A methionine on one of the target's β-strands stands out from a binding site rich in glycines. The target is a putative auto-transporter adhesin head GIN domain-containing protein from the Telluria group, and the binder is a three-helix miniprotein of 73 residues. All structures and outcomes here are computed, and none has been tested by experiment.

Target sequence: MRPALSRTLACSLLLSTLFAAPAHGAEDARQLGAFRAIAIRGPINIEVRAGQAQSVKVVGRPEFIGKVLTSVKADELKIDYAEKNNASVKDGDKIVITVPSLVKCVVEGAGQVVIDNVKEERLDLQFEGAGRMEAKGSAKWLRLKARGVGEVTTEHLKAERADVNFEGIGDVKVHASQTLNAVVRGMGSLTYFGKPKSLNKSVSGIGNVTAGD

Starting binder: SEEEERERIFREATPPLIELLDQMAEAYERGASLEELGAIRKKIVDTVKEMKSAGVILRLIDVALEAYRERFE

In silico complex, binder last:
């Protein structure tokens, strides 16, 4: 018996029924105008993959989904979390985004941000808060500004030029093949890859900038 | 209120965080290795990640940066 075909997506015949692939959490697809930039505020885990048709899905518990506010204005997806007392976000609560092109991502809050498959002339990344940000792909010019506590890695985001400003406590990994301009303040540790031909660094506080390759 | 909760979290988190910041500053001043400094830094990072409040985290970073600016710059 062909379960998918015997009921065509909306089907009915099998005892599994209905509930053949119960989701362990709910999912809400947001229908939004086109965007190439993302701005996020709140304690939210975000997964972004560039190079695909646009989709924005909020995944998790119903109360999480109900608190996630999304809108698009001037080519920018704005995501806010409407929580009065900063109730914690749970494992499995996240926002999953696909987009044809991503040129900017700004994050204020707590959580993890993973950005895959970027291919751009310029990518602007800003992170303010606590947690982890990771980006992979390529960009001729990476501008990375991070302030907070945690880990930021663009080690697998191949850049020709990277301009990095990190202020806070944590570890940064970055790749640049031609030029790296790095400013590290506080207790930051920056490890760079790609053997850039030009390296300009400014380190203050208890910080360091070292080659990883 | 959200503001009252953030203030409570800040007050409770600040003393243990300041203790770790002092440990790192003392290690740096005695010439500790990058490995030892990295271990203390990781403890600070792990401690702050559990707060999950951006406003509190940013205030704590401001405290840390000001303390190090005064001591090392």
């Amino acid at each position: 018996m062909r379960p998918a075909l015997s009921r065509t997506l909306a089907c009915s015949l099998l005892l599994s029924t209905l509930f053949a692939a119960p989701a362990h959490g709910a999912e809400d697809a947001r229908q939004l105008g086109a965007f190439r930039a993302i701005a996020i505020r709140g304690p939210i885990n975000i997964e972004v993959r560039a190079g695909q048709a646009q989709s924005v899905k909020v995944v998790g518990r119903p109360e999480f989904i109900g608190k996630v506010l999304t809108s698009v204005k001037a080519d920018e997806l704005k995501i806010d979390y409407a929580e009065k007392n900063n109730a914690s976000v749970k494992d499995g609560d996240k926002i999953v985004i696909t987009v044809p092109s991503l040129v900017k991502c700004v994050v204020e809050g707590a959580g993890q941000v993973v950005i895959d498959n970027v291919k751009e002339e310029r990518l602007d990344l800003q992170f303010e808060g606590a947690g982890r940000m990771e980006a992979k792909g390529s960009a001729k010019w990476l501008r990375l500004k991070a302030r907070g506590v945690g880990e930021v890695t663009t080690e697998h985001l191949k850049a020709e030029r990277a301009d990095v400003n990190f202020e806070g406590i944590g570890d940064v990994k970055v790749h640049a093949s031609q030029t790296l301009n790095a400013v590290v303040r506080g207790m930051g540790s920056l490890t760079y890859f790609g053997k850039p031909k030009s390296l300009n660094k400014s380190v203050s506080g208890i910080g360091n900038v070292t080659a990883g390759d | 209120s959200e503001e009252e909760e953030r203030e409570r979290i800040f007050r409770e988190a600040t003393p243990p965080l300041i203790e770790l910041l002092d440990q790192m500053a003392e290690a740096y001043e005695r010439g500790a290795s990058l490995e030892e400094l990295g271990a203390i830094r990781k403890k600070i990072v792990d401690t702050v990640k559990e707060m999950k409040s951006a406003g509190v985290i940013l205030r704590l970073i401001d405290v840390a940066l000001e303390a190090y600016r005064e001591r090392f710059e």

That methionine, M187, initially meets binder residues L21, M24, R41, I44 and Y68. Nearby, the binder's second helix crosses target I169 and V149, while its third reaches from target A130 to I206. Each candidate is made from the working design, meaning the best so far, and is compared with it.

Introducing E2Q, L37I and V45A into the binder decreases its predicted affinity. Binder V45, in the second helix, rests on target V149 and I169, whereas E2 and L37 only graze the target. The candidate cannot be placed reliably, so its contacts are unknown. Trimming valine to alanine may remove useful nonpolar surface, but the three edits cannot be judged separately.

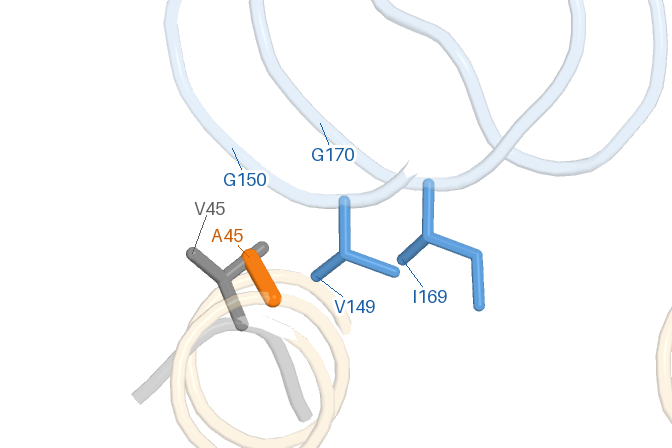
V45A is laid onto the earlier pose, with the old side chain gray, the new one orange and target V149, G150, I169 and G170 blue. Here and below, any dashes link polar atoms that lie close in one sampled model; the text goes by what most predictions agree on, which may be fewer bonds.

For R41K, the modelled affinity shows no real departure from the working design. Like arginine, lysine at this second-helix position lies against target I169, G170 and M187 and forms a salt bridge with D171. A long side chain with a positive tip appears to be enough, and the working design keeps R41.

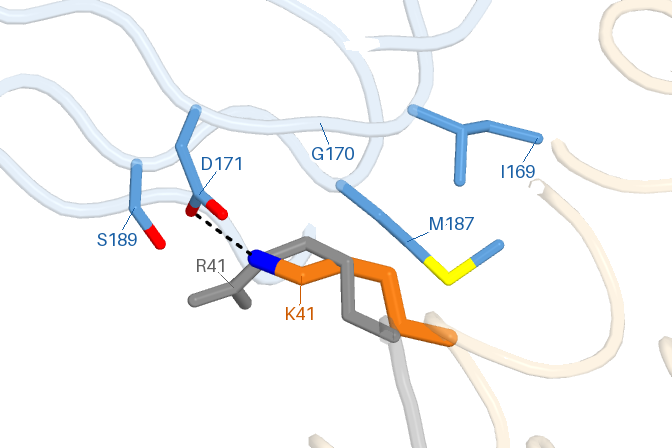
R41K is shown with target I169, G170, D171, M187 and S189.

With K49I, K52L and S53A, all in the second helix, predicted binding improves. Binder position 49 gives up a salt bridge with target E151, keeps G131 and adds R132. L52 reaches target V89 and A110, where lysine had no lasting contact, and A53 merely brushes target S88. The added nonpolar packing plausibly outweighs the lost salt bridges, which include binder D62 with target R147, though no single edit can take the credit. All three are carried forward.

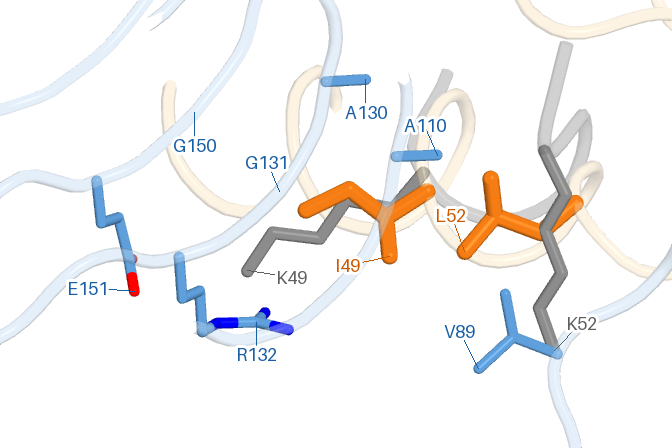
K49I and K52L are shown with target residues including V89, A110, G131, R132 and E151.

The computed result for I49T is weaker binding. Isoleucine covers target G131 and R132, while threonine meets A130 instead, and binder R41 loses its packing against target D171 and M187. Glycine leaves the target's backbone exposed, and the smaller, more polar threonine probably covers that flat patch less well. I49 stays.

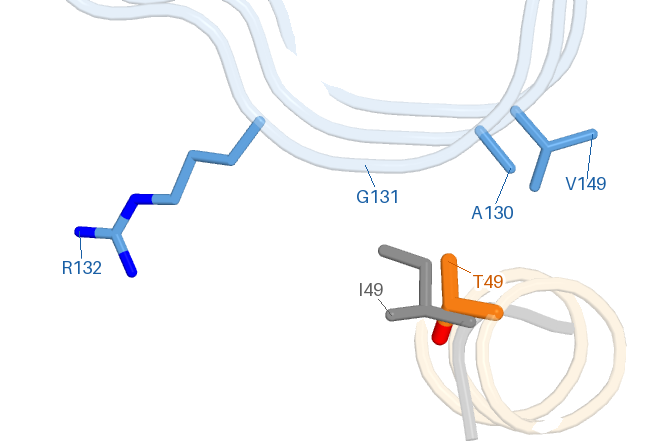
I49T is shown with target A130, G131, R132 and V149.

Introducing G55Q lowers the expected affinity. This position lies in the loop between the binder's second and third helices, and neither residue holds a contact with the target. Elsewhere the salt bridge from binder D62 to target R147 returns, but packing on target M187, G129 and I169 is reduced. Glycine allows backbone angles that other residues resist, so it may help the loop set the helices in place. It is retained.

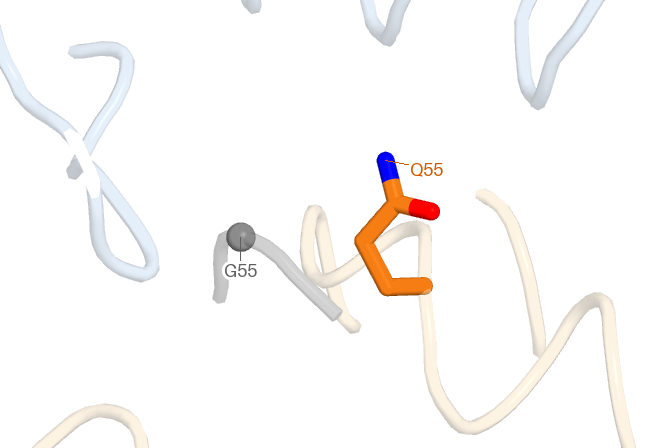
G55Q is shown with the old binder laid onto the new pose and no target residue near enough to draw.

For F72I, predicted affinity stays about level with the working design. At the end of the binder's third helix, phenylalanine touches target M187 and I206, while isoleucine finds no stable partner. The pose shifts, bringing binder L34 against target N208 and binder R41 against target S189. Such gains may offset the losses, and F72 remains.

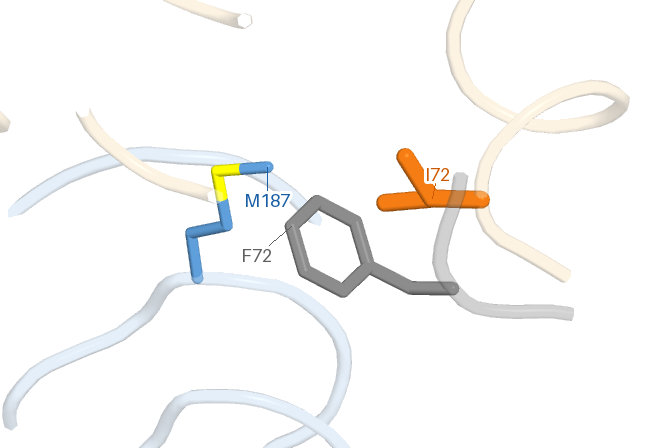
F72I is shown near target M187, with the old binder laid onto the new pose.

With V45E, A53E and I61K, modelled binding deteriorates sharply. Beforehand, binder V45 sits on target V149, G150 and I169, binder I61 lies on target G129, A130 and V149, and A53 is at the fringe. Afterward there is no dependable pose. Burying a charge is costly because it must shed water, which could explain the result, but three simultaneous edits do not reveal which charge matters. The candidate is dropped.

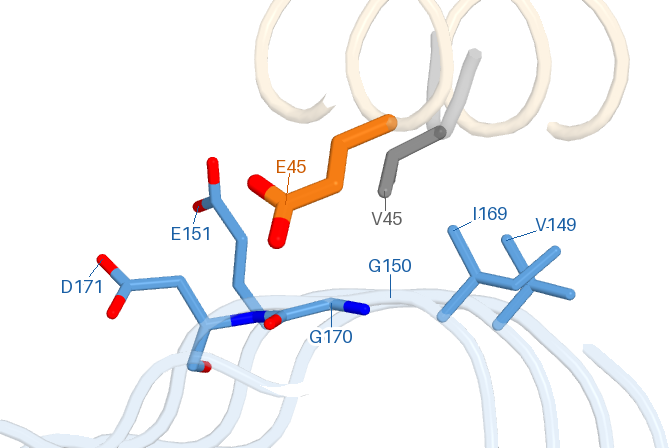
V45E is shown with target V149, G150, E151, I169, G170 and D171.

Computed for V45W alone, binding is weaker. Valine fits against target V149, G150 and I169, while the tryptophan candidate has no trustworthy placement. The helix probably runs too close to the target here to admit so large a ring. A need for a compact nonpolar residue would also fit the candidates carrying alanine and glutamate, and V45 stays.

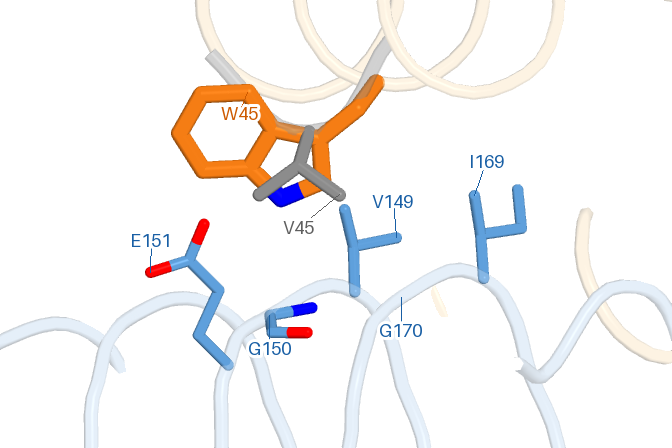
V45W is shown with target V149, G150, E151, I169 and G170.

Introducing I49Y decreases the predicted affinity. Tyrosine keeps isoleucine's contacts with target G131 and R132 and adds packing and a hydrogen bond to Q112. However, binder L65 comes away from target G168 and I169, so accommodating the ring may disturb the fit elsewhere. With threonine also disfavored, a medium-sized aliphatic side chain seems to suit this position, and I49 is kept.

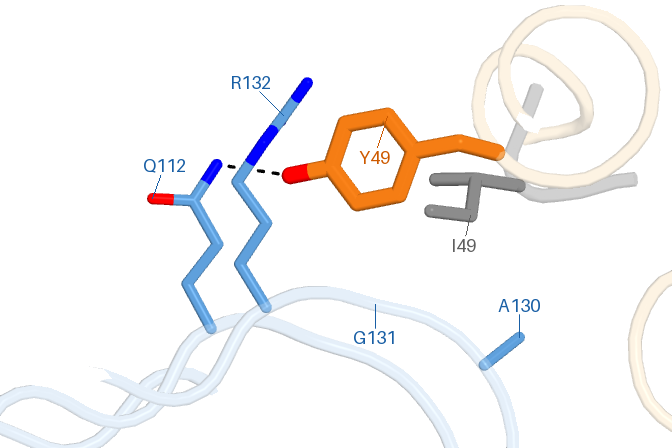
I49Y is shown with target Q112, A130, G131 and R132.

For I44P, the expected affinity declines steeply. Binder I44 touches target I169 from the middle of the second helix, and with proline no reliable complex emerges. Proline lacks the backbone amide hydrogen that a helix needs, so it likely distorts the segment that also carries R41 and V45. The edit is discarded.

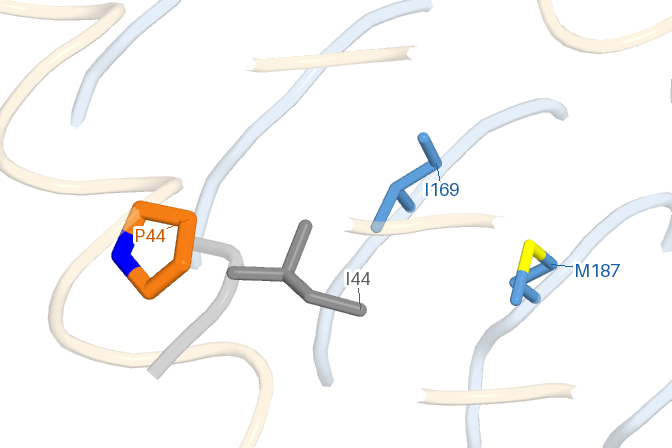
I44P is shown with target I169 and M187.

With A54S, predicted binding improves greatly. Neither alanine nor serine, at the end of the second helix, keeps in touch with the target, so direct contacts do not explain the gain. Farther along the interface, binder L34, R41 and I44 pick up target N208, S189 and M187 respectively, while binder L65 loses target G168. Serine might adjust how the helix ends, but that is conjecture. A54S joins the working design.

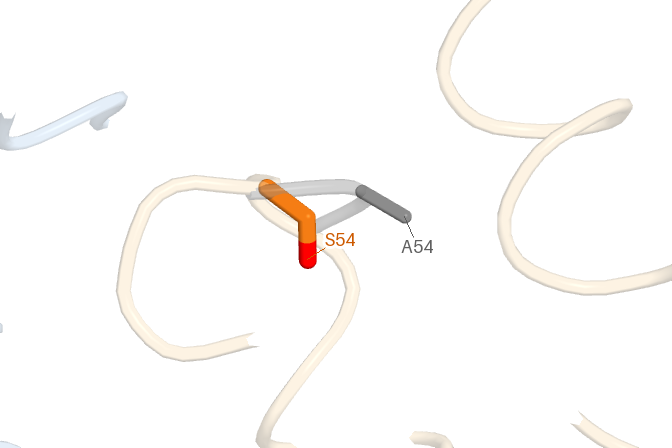
A54S is shown with no target residue near enough to draw.

The computed result for I61K on its own is much tighter binding. In the third helix, lysine meets the same target residues as isoleucine: G129, A130 and V149. Meanwhile binder L58 gains target A110 and G129, and binder L65 gains target V149. Lysine's flexible hydrocarbon stem may preserve the packing and let the helix settle while its charge stays in water. The edit is carried forward. It also appeared in a rejected group of three, before A54S was present, which shows why a group's outcome should not be assigned to each member.

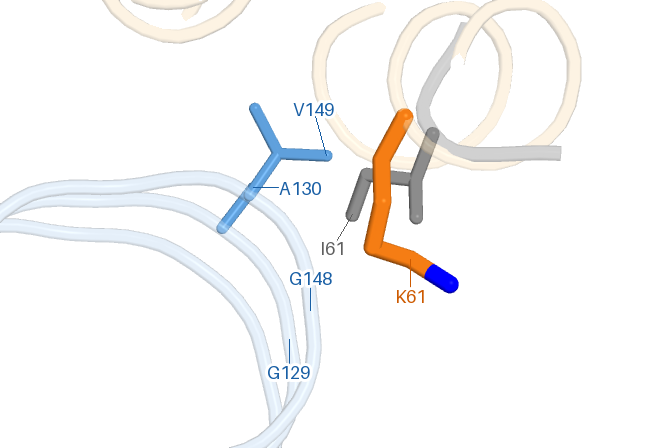
I61K is shown with target G129, A130, G148 and V149.

Introducing L34F leaves the modelled affinity essentially unchanged. At the start of the binder's second helix, leucine leans on target N208, which phenylalanine only skims. This contact with a polar residue at the rim seems to contribute little, and L34 stays.

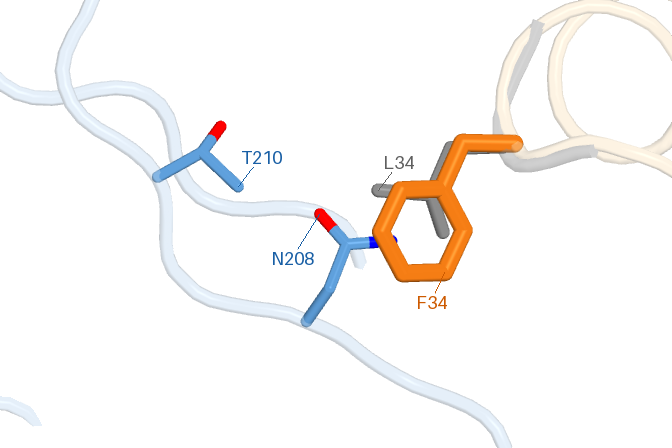
L34F is shown with target N208 and T210.

For M24K, K42A and D46L together, predicted affinity falls far below that of the working design. Binder M24, in the first helix, nestles against target M187 and I206. In the second helix, K42 pairs with target E151 while lying near the like-charged R132, and binder D46 sits close to that same negative E151. The candidate has no credible pose. A charge on the nonpolar patch or the loss of the salt bridge could be responsible, but neither is isolated. None of the edits is kept.

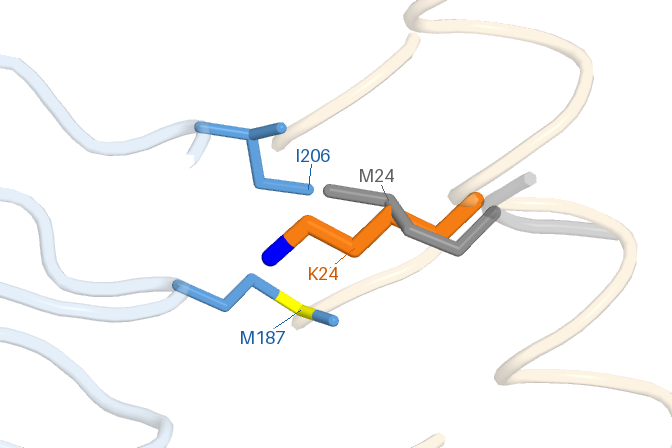
M24K is laid onto the earlier pose beside target M187 and I206.

With F72D, expected binding deteriorates severely. Phenylalanine's contact with target I206 disappears, and binder R41 and I44 both lose target M187. Isoleucine also lacked a contact here and was tolerated in an earlier working design, so the missing ring is unlikely to be the whole cause. Aspartate's charge or its low preference for helices may unsettle this end of the binder. F72 is retained.

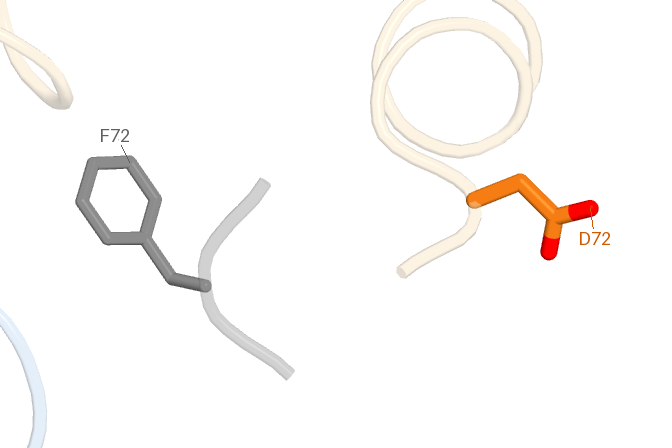
F72D is shown with the old binder laid onto the new pose and no target residue within drawing range.

Computed for L58Y, binding is about the same. Leucine in the binder's third helix covers target G109, A110 and G129. Tyrosine exchanges G129 for target P43 and forms a hydrogen bond to the backbone of A110. A new hydrogen bond replaces bonds to water, which may be why it brings no clear predicted benefit. L58 stays.

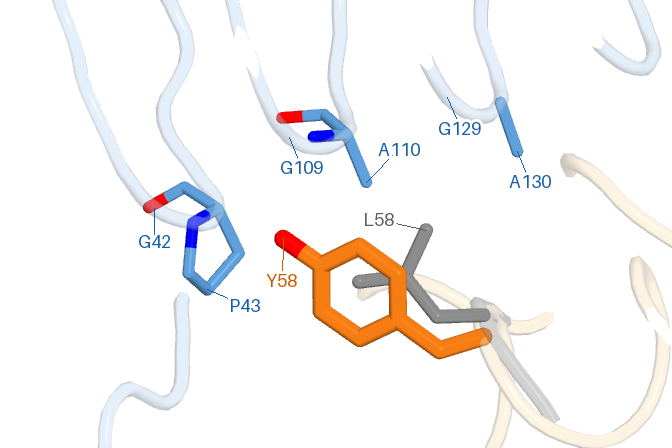
L58Y is shown with target residues including P43, G109, A110 and G129.

The best design overall carries K49I, K52L, S53A, A54S and I61K. It is predicted to bind far better than the starting binder, with a confidently modelled interface.

Final binder: SEEEERERIFREATPPLIELLDQMAEAYERGASLEELGAIRKKIVDTVIEMLASGVILRLKDVALEAYRERFE

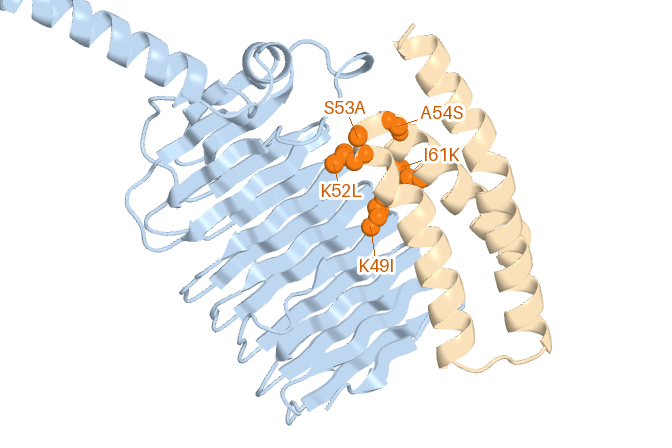
The final complex is shown with the target pale blue, the binder pale orange and the side chains that differ from the start as orange spheres.

The predictions favor a binder that lays an unbroken helix of modest nonpolar side chains across this glycine-rich face. Binder I44, V45 and V48 cover target V149, I169 and M187, and binder I49 and L52 extend the strip to target G131 and A110. Beside them, a long positive residue at binder position 41, arginine or lysine, pairs with target D171. Binder M24, Y28, Y68 and F72 gather around target M187 and I206, while binder L58, K61 and L65 follow the glycine-bearing loops from target G109 to G168. Lysine is favored over isoleucine at 61, and away from direct contact, so are serine at 54 and glycine at 55.

Binder positions 34 and 58 tolerate the aromatic residues tried, without predicted gain. The predictions argue against proline at 44, a bulky ring at 45, threonine or tyrosine at 49, and aspartate at 72. They also cast doubt on a charge at 24 or 45 and on alanine at 45, although those edits appear only in combination with others.